# Reading an antibody interface on HlyU

The antibody Fv examined here covers an exposed loop, one face of a helix and the C-terminal end of its target, the transcriptional activator HlyU from Hyphomicrobiales. All structures and outcomes described come from a model's predictions, not from experiments.

Target: MASFLSNILSIFSGGGKSAEPSGTAAEPVEHGGCLIHATPIREGSQFRLAGRIEKDVNGEVLERTFVRADVFTSMDDAVEYTVKKAQQIIDQNGPSLFADGAKSRSA

Starting Fv: VH: QVQLVQSGAEVKKPGSSVKVSCKASGGTFDVDRISWVRQAPGQGLEYLGWIFPYDGDTKYNEKFKGRVTITADKSTSTAYMELSSLRSEDTAVYYCARNLGDPLGGSYRDYWGQGTMVTVSS VL: DVVMTQSPLSLPVTLGQPASISCRSSQSVYFFKDIYFLYWFQQRPGQSPRRLIYKASIRDSGVPDRFSGSGSGTDFTLKISRVEAEDVGVYYCMQDEYFPITFGQGTKLEIK

Here is the predicted structure of the unmutated complex.
Amino acid sequence: MASFLSNILSIFSGGGKSAEPSGTAAEPVEHGGCLIHATPIREGSQFRLAGRIEKDVNGEVLERTFVRADVFTSMDDAVEYTVKKAQQIIDQNGPSLFADGAKSRSA
Amino acid sequence: QVQLVQSGAEVKKPGSSVKVSCKASGGTFDVDRISWVRQAPGQGLEYLGWIFPYDGDTKYNEKFKGRVTITADKSTSTAYMELSSLRSEDTAVYYCARNLGDPLGGSYRDYWGQGTMVTVSS
Amino acid sequence: DVVMTQSPLSLPVTLGQPASISCRSSQSVYFFKDIYFLYWFQQRPGQSPRRLIYKASIRDSGVPDRFSGSGSGTDFTLKISRVEAEDVGVYYCMQDEYFPITFGQGTKLEIK
Repeated sequence: MASFLSNILSIFSGGGKSAEPSGTAAEPVEHGGCLIHATPIREGSQFRLAGRIEKDVNGEVLERTFVRADVFTSMDDAVEYTVKKAQQIIDQNGPSLFADGAKSRSA
Repeated sequence: QVQLVQSGAEVKKPGSSVKVSCKASGGTFDVDRISWVRQAPGQGLEYLGWIFPYDGDTKYNEKFKGRVTITADKSTSTAYMELSSLRSEDTAVYYCARNLGDPLGGSYRDYWGQGTMVTVSS
Repeated sequence: DVVMTQSPLSLPVTLGQPASISCRSSQSVYFFKDIYFLYWFQQRPGQSPRRLIYKASIRDSGVPDRFSGSGSGTDFTLKISRVEAEDVGVYYCMQDEYFPITFGQGTKLEIK
């Protein structure tokens, strides 16, 4: 648990991410052996549902990203619903979510 | 504003393939998933799968596994559905749709293409 | 797959009278808080389907207020308070909590 979070945080902080920083990174959420990062995208006065799901597979962190049409006027709402959507994605896919071994793809 | 325009009706022989196009205008093609749904004459709606055009990620209803292929071309904002090894029971109107199972936040409509009749007959 | 079961499948209604369509899912389509991923679609003759209701009870824009949705858990209802001639068509419930998306069999509404 702690080493998984530590590995994820080091990758996030070390990456050359170009994501809009309007969304301060929300606390990661654990679900189904995965780590959920809610990263809503600011679009004017609204926040678009967006995030990523990460899993440590044999020491390598695999990533599944998602962006949806949903928008919210509250950052807190956007984060909350992004986490719930990620949980749905994990539950709907089960083992197949990371089965192809791709380093990064959408879901 | 948002519009989905599908290719025209097709008549096919059993064992062949059909590829239906769905050109999107308006909205954000890359961000929105495109779904495919079919309807046999006088019957209900049946879900085939979706594509996320951003990176081409797809998910298929297992009922059609191995026979359905969904693709997208971002440069033309067009999605495609190909169904192979056609049988007479594949005779149906095929629809593309955006925002089919949304919205969770905000207020936005579903958008459907006009449908493409595919007739499979010998 | 989540099986969606509609009742009745054929619904003859006198103009101006209420109509009610039942939809039952084989498992809960609950998402979060008050949200169920339960939807109602209308397909008029010769047309593509269009969504009427999402989140079990929220009317889409442009949908007349004579349409209402209700329910929770596995049991949901679409009501039309006063049927008009333009309401003729087939009505489908749909769920999107589980993949694949699944639809009910459809309820054909007719004016008798």

Numbering is sequential along each chain. Binder residues are marked VH or VL, and unmarked residues belong to HlyU. Each trial is compared with the baseline, the best design so far, and its substitutions are carried forward only where stated.

## The central loop and neighbouring helix

Trial 1. What does VH Gly105Tyr + VL Glu97Leu do?

Prediction: The pair ranks lower. In CDR-H3, the tyrosine packs against Phe72 and Tyr81, but VH positions 105 and 106 lose their backbone hydrogen bonds with Val71. VL position 97 also stops bonding to Gln88. Glycine's flexibility may let the backbones pair, though either substitution could be responsible.

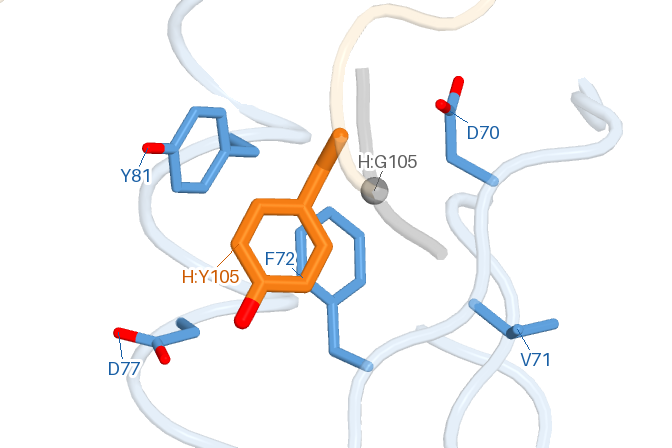
VH Gly105Tyr near Asp70, Val71, Phe72 and Tyr81, with the old residue gray, the new orange and the target's residues blue. Dashes in these pictures mark polar contacts in a single prediction; only those that persist from model to model count as bonds in the text.

Trial 2. How does VH Asn99Phe + VL Phe32Trp fare?

Prediction: It comes out far behind. VH Asn99 only grazes Ala69, whereas VL Phe32 in CDR-L1 lies against Glu80, Tyr81 and Lys84 on the helix. Both replacements add bulk, but the variant cannot be placed reliably, so crowding is only a guess.

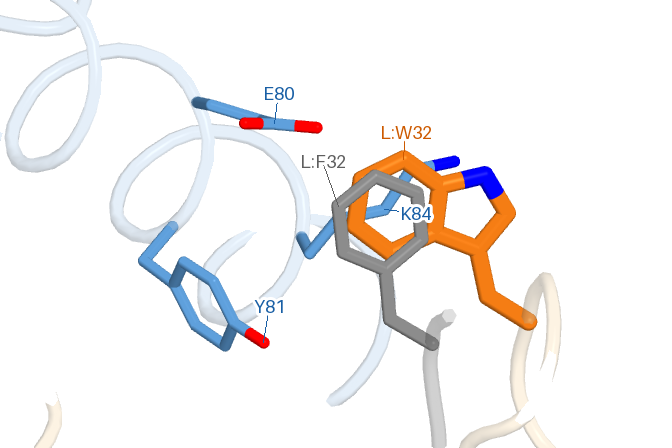
VL Phe32Trp beside Glu80, Tyr81 and Lys84.

Trial 3. What follows from VH Leu104Val?

Prediction: This is a poorer predicted binder. Valine keeps leucine's contacts with Asp70 and Tyr81, and VH Asp102 trades an unfavorable approach to Asp70 for a salt bridge with Arg68. However, hydrogen bonds from VH Gly105 to Val71 and VH Tyr108 to Asp70 disappear, suggesting that the shorter side chain shifts CDR-H3.

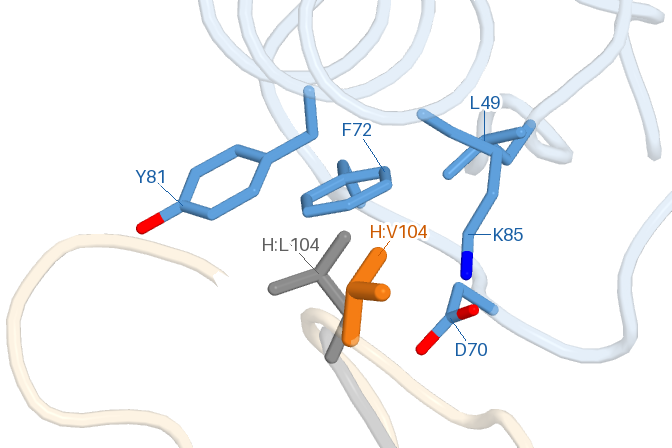
VH Leu104Val among Leu49, Asp70, Phe72 and Tyr81.

Trial 4. What happens with VL Lys33Phe?

Prediction: The design ranks far lower. The lysine forms a salt bridge with Glu80, which phenylalanine cannot replace. Losing that charge pairing is a plausible cause, although there is no dependable pose to inspect.

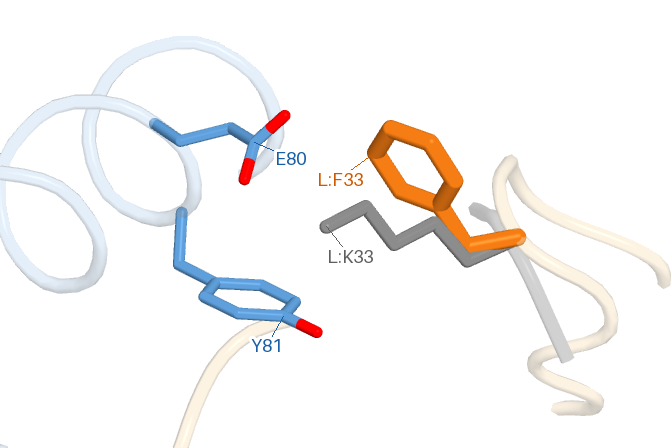
VL Lys33Phe, overlaid on the earlier pose, near Glu80 and Tyr81.

Trial 5. How does VH Leu104Ile compare?

Prediction: It falls behind the baseline. Isoleucine retains the Asp70 and Tyr81 contacts and adds Phe72, while VL Phe37 loses its packing against Gln88. Like valine, isoleucine branches next to the backbone, which may suit this loop less well than leucine's shape.

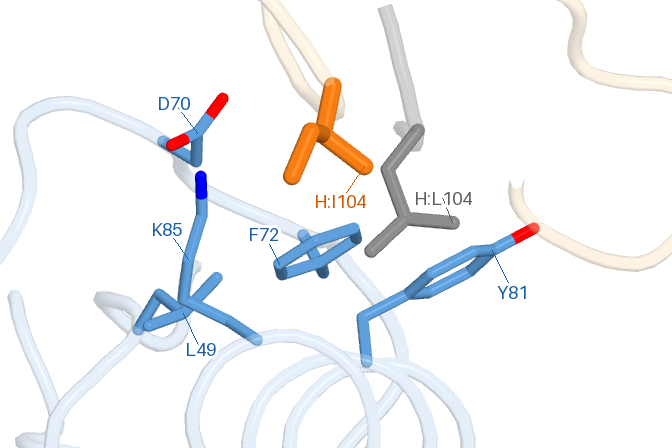
VH Leu104Ile among Asp70, Phe72, Tyr81 and Lys85.

Trial 6. What is the effect of VH Leu104Tyr + VH Tyr108Asp?

Prediction: The result is a much poorer predicted binder. Both original residues pack against Asp70 and hydrogen-bond to it, the leucine through its backbone. No trustworthy pose emerges for the variant. The new tyrosine might be too large, or Asp70 might repel the new aspartate.

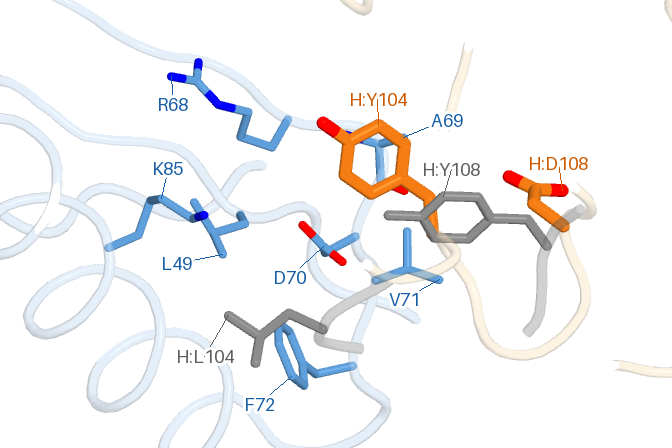
VH Leu104Tyr + VH Tyr108Asp, overlaid on the earlier pose, around Ala69, Asp70 and Phe72.

Trial 7. Where does VL Phe32Ile + VL Ile35Tyr rank?

Prediction: It ranks far below the baseline. Both original side chains rest against Tyr81, and the substitutions reverse their aromatic and aliphatic characters. Shape may therefore matter here, but the variant's placement is uncertain and neither substitution is isolated.

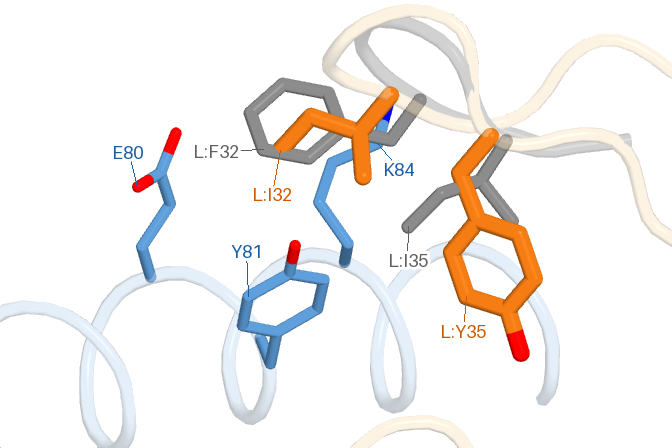
VL Phe32Ile + VL Ile35Tyr beside Glu80, Tyr81 and Lys84.

Trial 8. What does VH Tyr108Ala do?

Prediction: Alanine comes out behind. Tyrosine covers Ala69 and Asp70 and hydrogen-bonds to the latter, while alanine merely brushes Ala69. The VH Gly105 bond to Val71 and the VL Phe37 contact with Gln88 also go, so the ring may brace the surrounding interface.

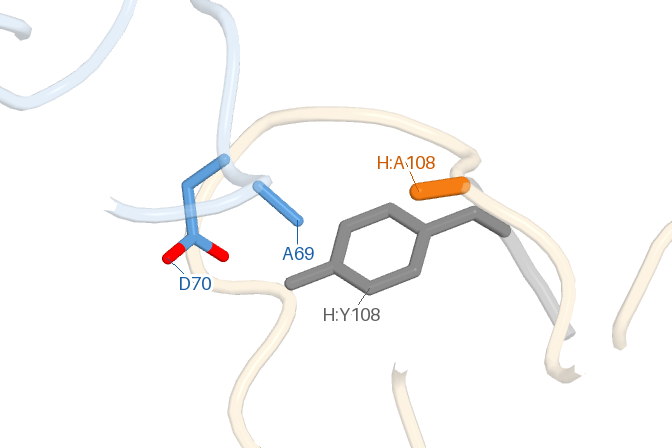
VH Tyr108Ala next to Ala69 and Asp70.

Trial 9. What about VH Tyr108Ala + VL Glu97Leu?

Prediction: This combination ranks lower. The alanine makes no lasting contact, and VH Gly105 again loses Val71. VL Leu97 gives up glutamate's side-chain bond to Gln88 but keeps the backbone bonds to Gln88 and Gln92. Given trial 8, the alanine could account for the decline.

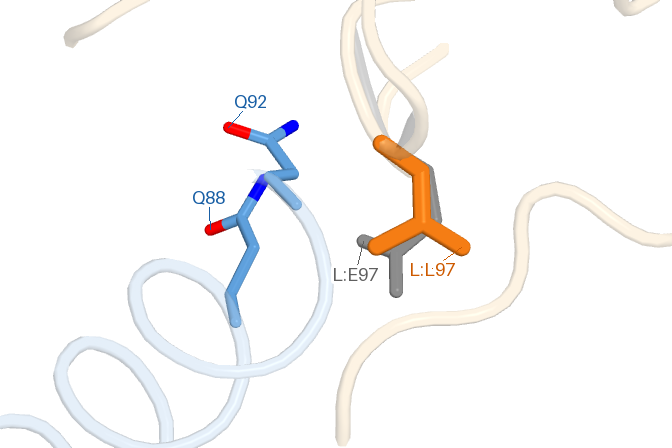
VL Glu97Leu near Gln88 and Gln92, with the old binder overlaid on the new pose.

## Around Arg68 and along the helix

Trial 10. How does VH Phe52Tyr fare?

Prediction: It comes out ahead and becomes the baseline. In CDR-H2, phenylalanine scarcely reaches Ser106, whereas tyrosine packs against Arg68 and hydrogen-bonds to it, presumably through its hydroxyl. VH Val31, VH Tyr54 and VH Asp57 gain packing against Ala69, Val67 and Ala107, respectively. These gains apparently outweigh losses elsewhere, including VH Asp55's bond to the Ser106 backbone.

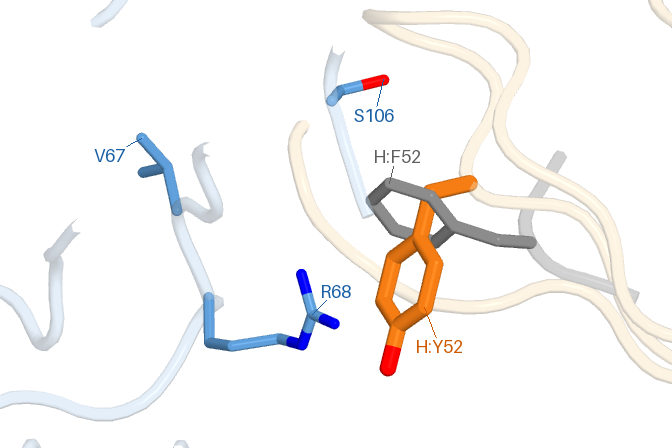
VH Phe52Tyr with Val67, Arg68 and Ser106.

Trial 11. What follows from VL Phe32Asn?

Prediction: The variant drops far behind. A small polar amide probably cannot replace the ring lying across Glu80, Tyr81 and Lys84, though no reliable pose confirms this. This lone substitution shows that the position is sensitive in its own right.

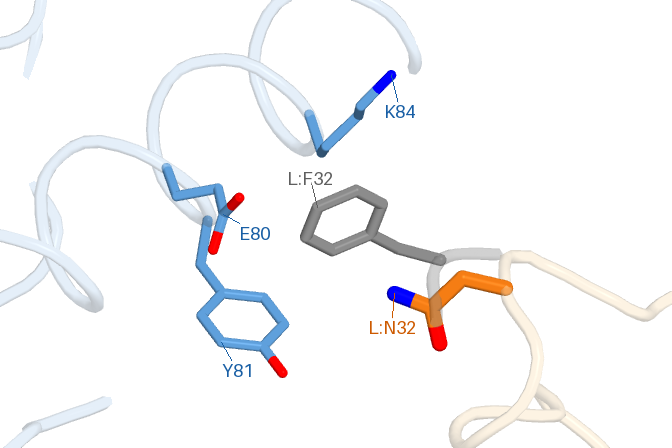
VL Phe32Asn, overlaid on the earlier pose, beside Glu80, Tyr81 and Lys84.

Trial 12. What happens with VH Tyr52Glu + VL Phe99Leu?

Prediction: Together they give a poorer predicted binder. Glutamate replaces the hydrogen bond to Arg68 with a salt bridge, and VL Leu99 packs against Gln92, which phenylalanine only skims. Yet VH Arg33 now sits near the similarly charged Arg68, and VH Tyr108 loses its Ala69 packing. These costs may outweigh the bridge, but neither substitution can be singled out.

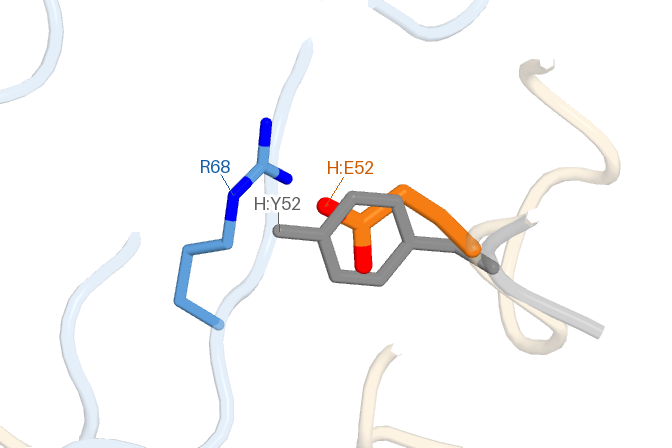
VH Tyr52Glu beside Arg68.

Trial 13. How does VL Phe31Ile compare?

Prediction: It ranks much lower. Phenylalanine lies along the helix by Lys84 and Gln88, while isoleucine finds no stable contact. VL Glu97 also loses its side-chain bond to Gln88, and a new salt bridge between VL Lys33 and Asp77 does not compensate. The ring's reach and flat face seem important.

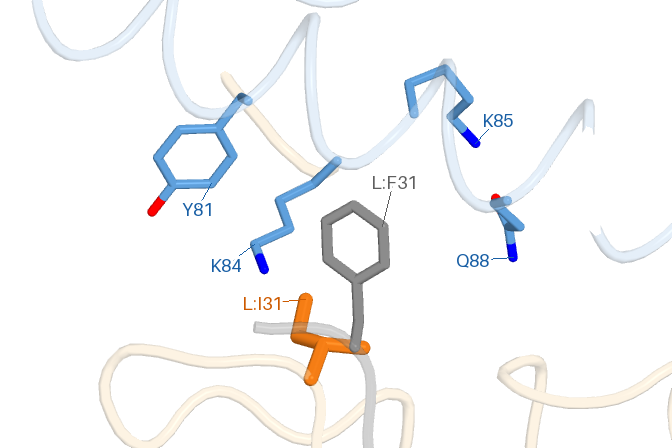
VL Phe31Ile with Tyr81, Lys84, Lys85 and Gln88.

## The flanks at Val67 and Gln92

Trial 14. What is the effect of VH Tyr54Ile + VL Glu97Leu?

Prediction: This is a better predicted binder, and both substitutions join the baseline. Isoleucine loses tyrosine's hydrogen bond to the Val67 backbone but still packs against that nonpolar residue, and the VH Asp55 backbone gains a bond to Ser106. VL Leu97 preserves the backbone bonds to Gln88 and Gln92. Since the leucine also appears in lower-ranked pairs, isoleucine may drive the gain, but neither is tested alone.

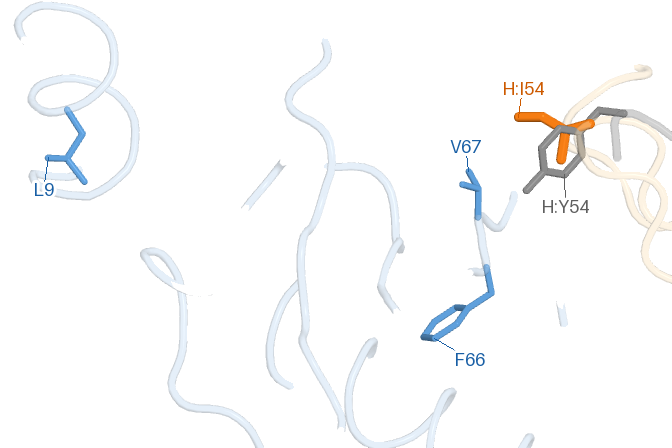
VH Tyr54Ile near Leu9, Phe66 and Val67.

Trial 15. What does VL Tyr98Gly do?

Prediction: Glycine ranks higher and is kept. This CDR-L3 position hardly meets Gln92 before or after, so its own contacts do not explain the result. Elsewhere, VH Asp57 gains packing against Ser106, and VL Phe31 against Lys85. Removing the ring may let the Fv settle differently.

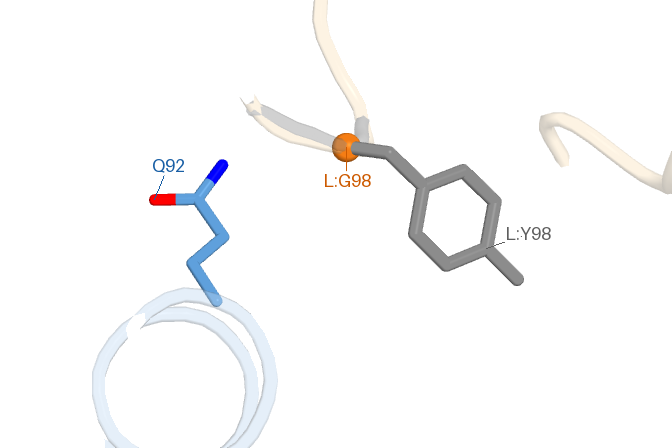
VL Tyr98Gly near Gln92, with the old binder overlaid on the new pose.

## The whole interface

The best design carries VH Phe52Tyr + VH Tyr54Ile + VL Glu97Leu + VL Tyr98Gly. It comes out far ahead of the start in the prediction, with a confidently modelled interface.

Final Fv: VH: QVQLVQSGAEVKKPGSSVKVSCKASGGTFDVDRISWVRQAPGQGLEYLGWIYPIDGDTKYNEKFKGRVTITADKSTSTAYMELSSLRSEDTAVYYCARNLGDPLGGSYRDYWGQGTMVTVSS VL: DVVMTQSPLSLPVTLGQPASISCRSSQSVYFFKDIYFLYWFQQRPGQSPRRLIYKASIRDSGVPDRFSGSGSGTDFTLKISRVEAEDVGVYYCMQDLGFPITFGQGTKLEIK

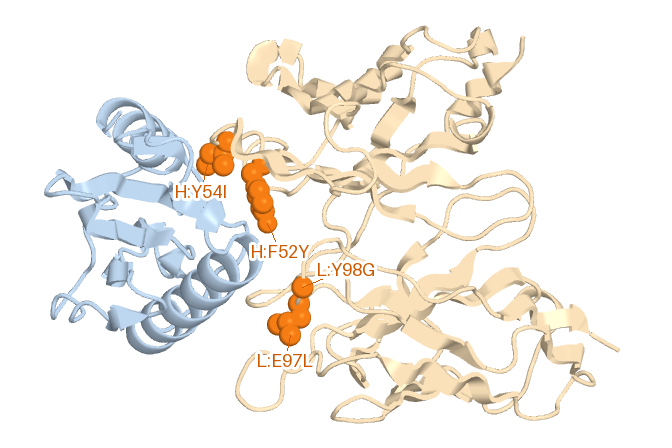
The final complex, with HlyU pale blue, the Fv pale orange and side chains that differ from the start as orange spheres.

What does HlyU want from a binder?

At the Ala69–Val71 loop, the predictions favor backbone pairing through VH Gly105 and VH Gly106, flanked by VH Leu104 and VH Tyr108. Along the helix, they favor aromatic rings at VL Phe31 and VL Phe32, a positive VL Lys33 opposite Glu80, and CDR-L3 backbone bonds to Gln88 and Gln92, with glycine preferred to tyrosine at VL position 98. In CDR-H2, the favored design has a hydrogen-bonding ring, VH Tyr52, against Arg68, and the nonpolar VH Ile54 against Phe12 and Val67.

The predictions argue against replacing the CDR-L1 phenylalanines or lysine, putting beta-branched residues at VH position 104, or trimming VH Tyr108, even when a new contact appears in return.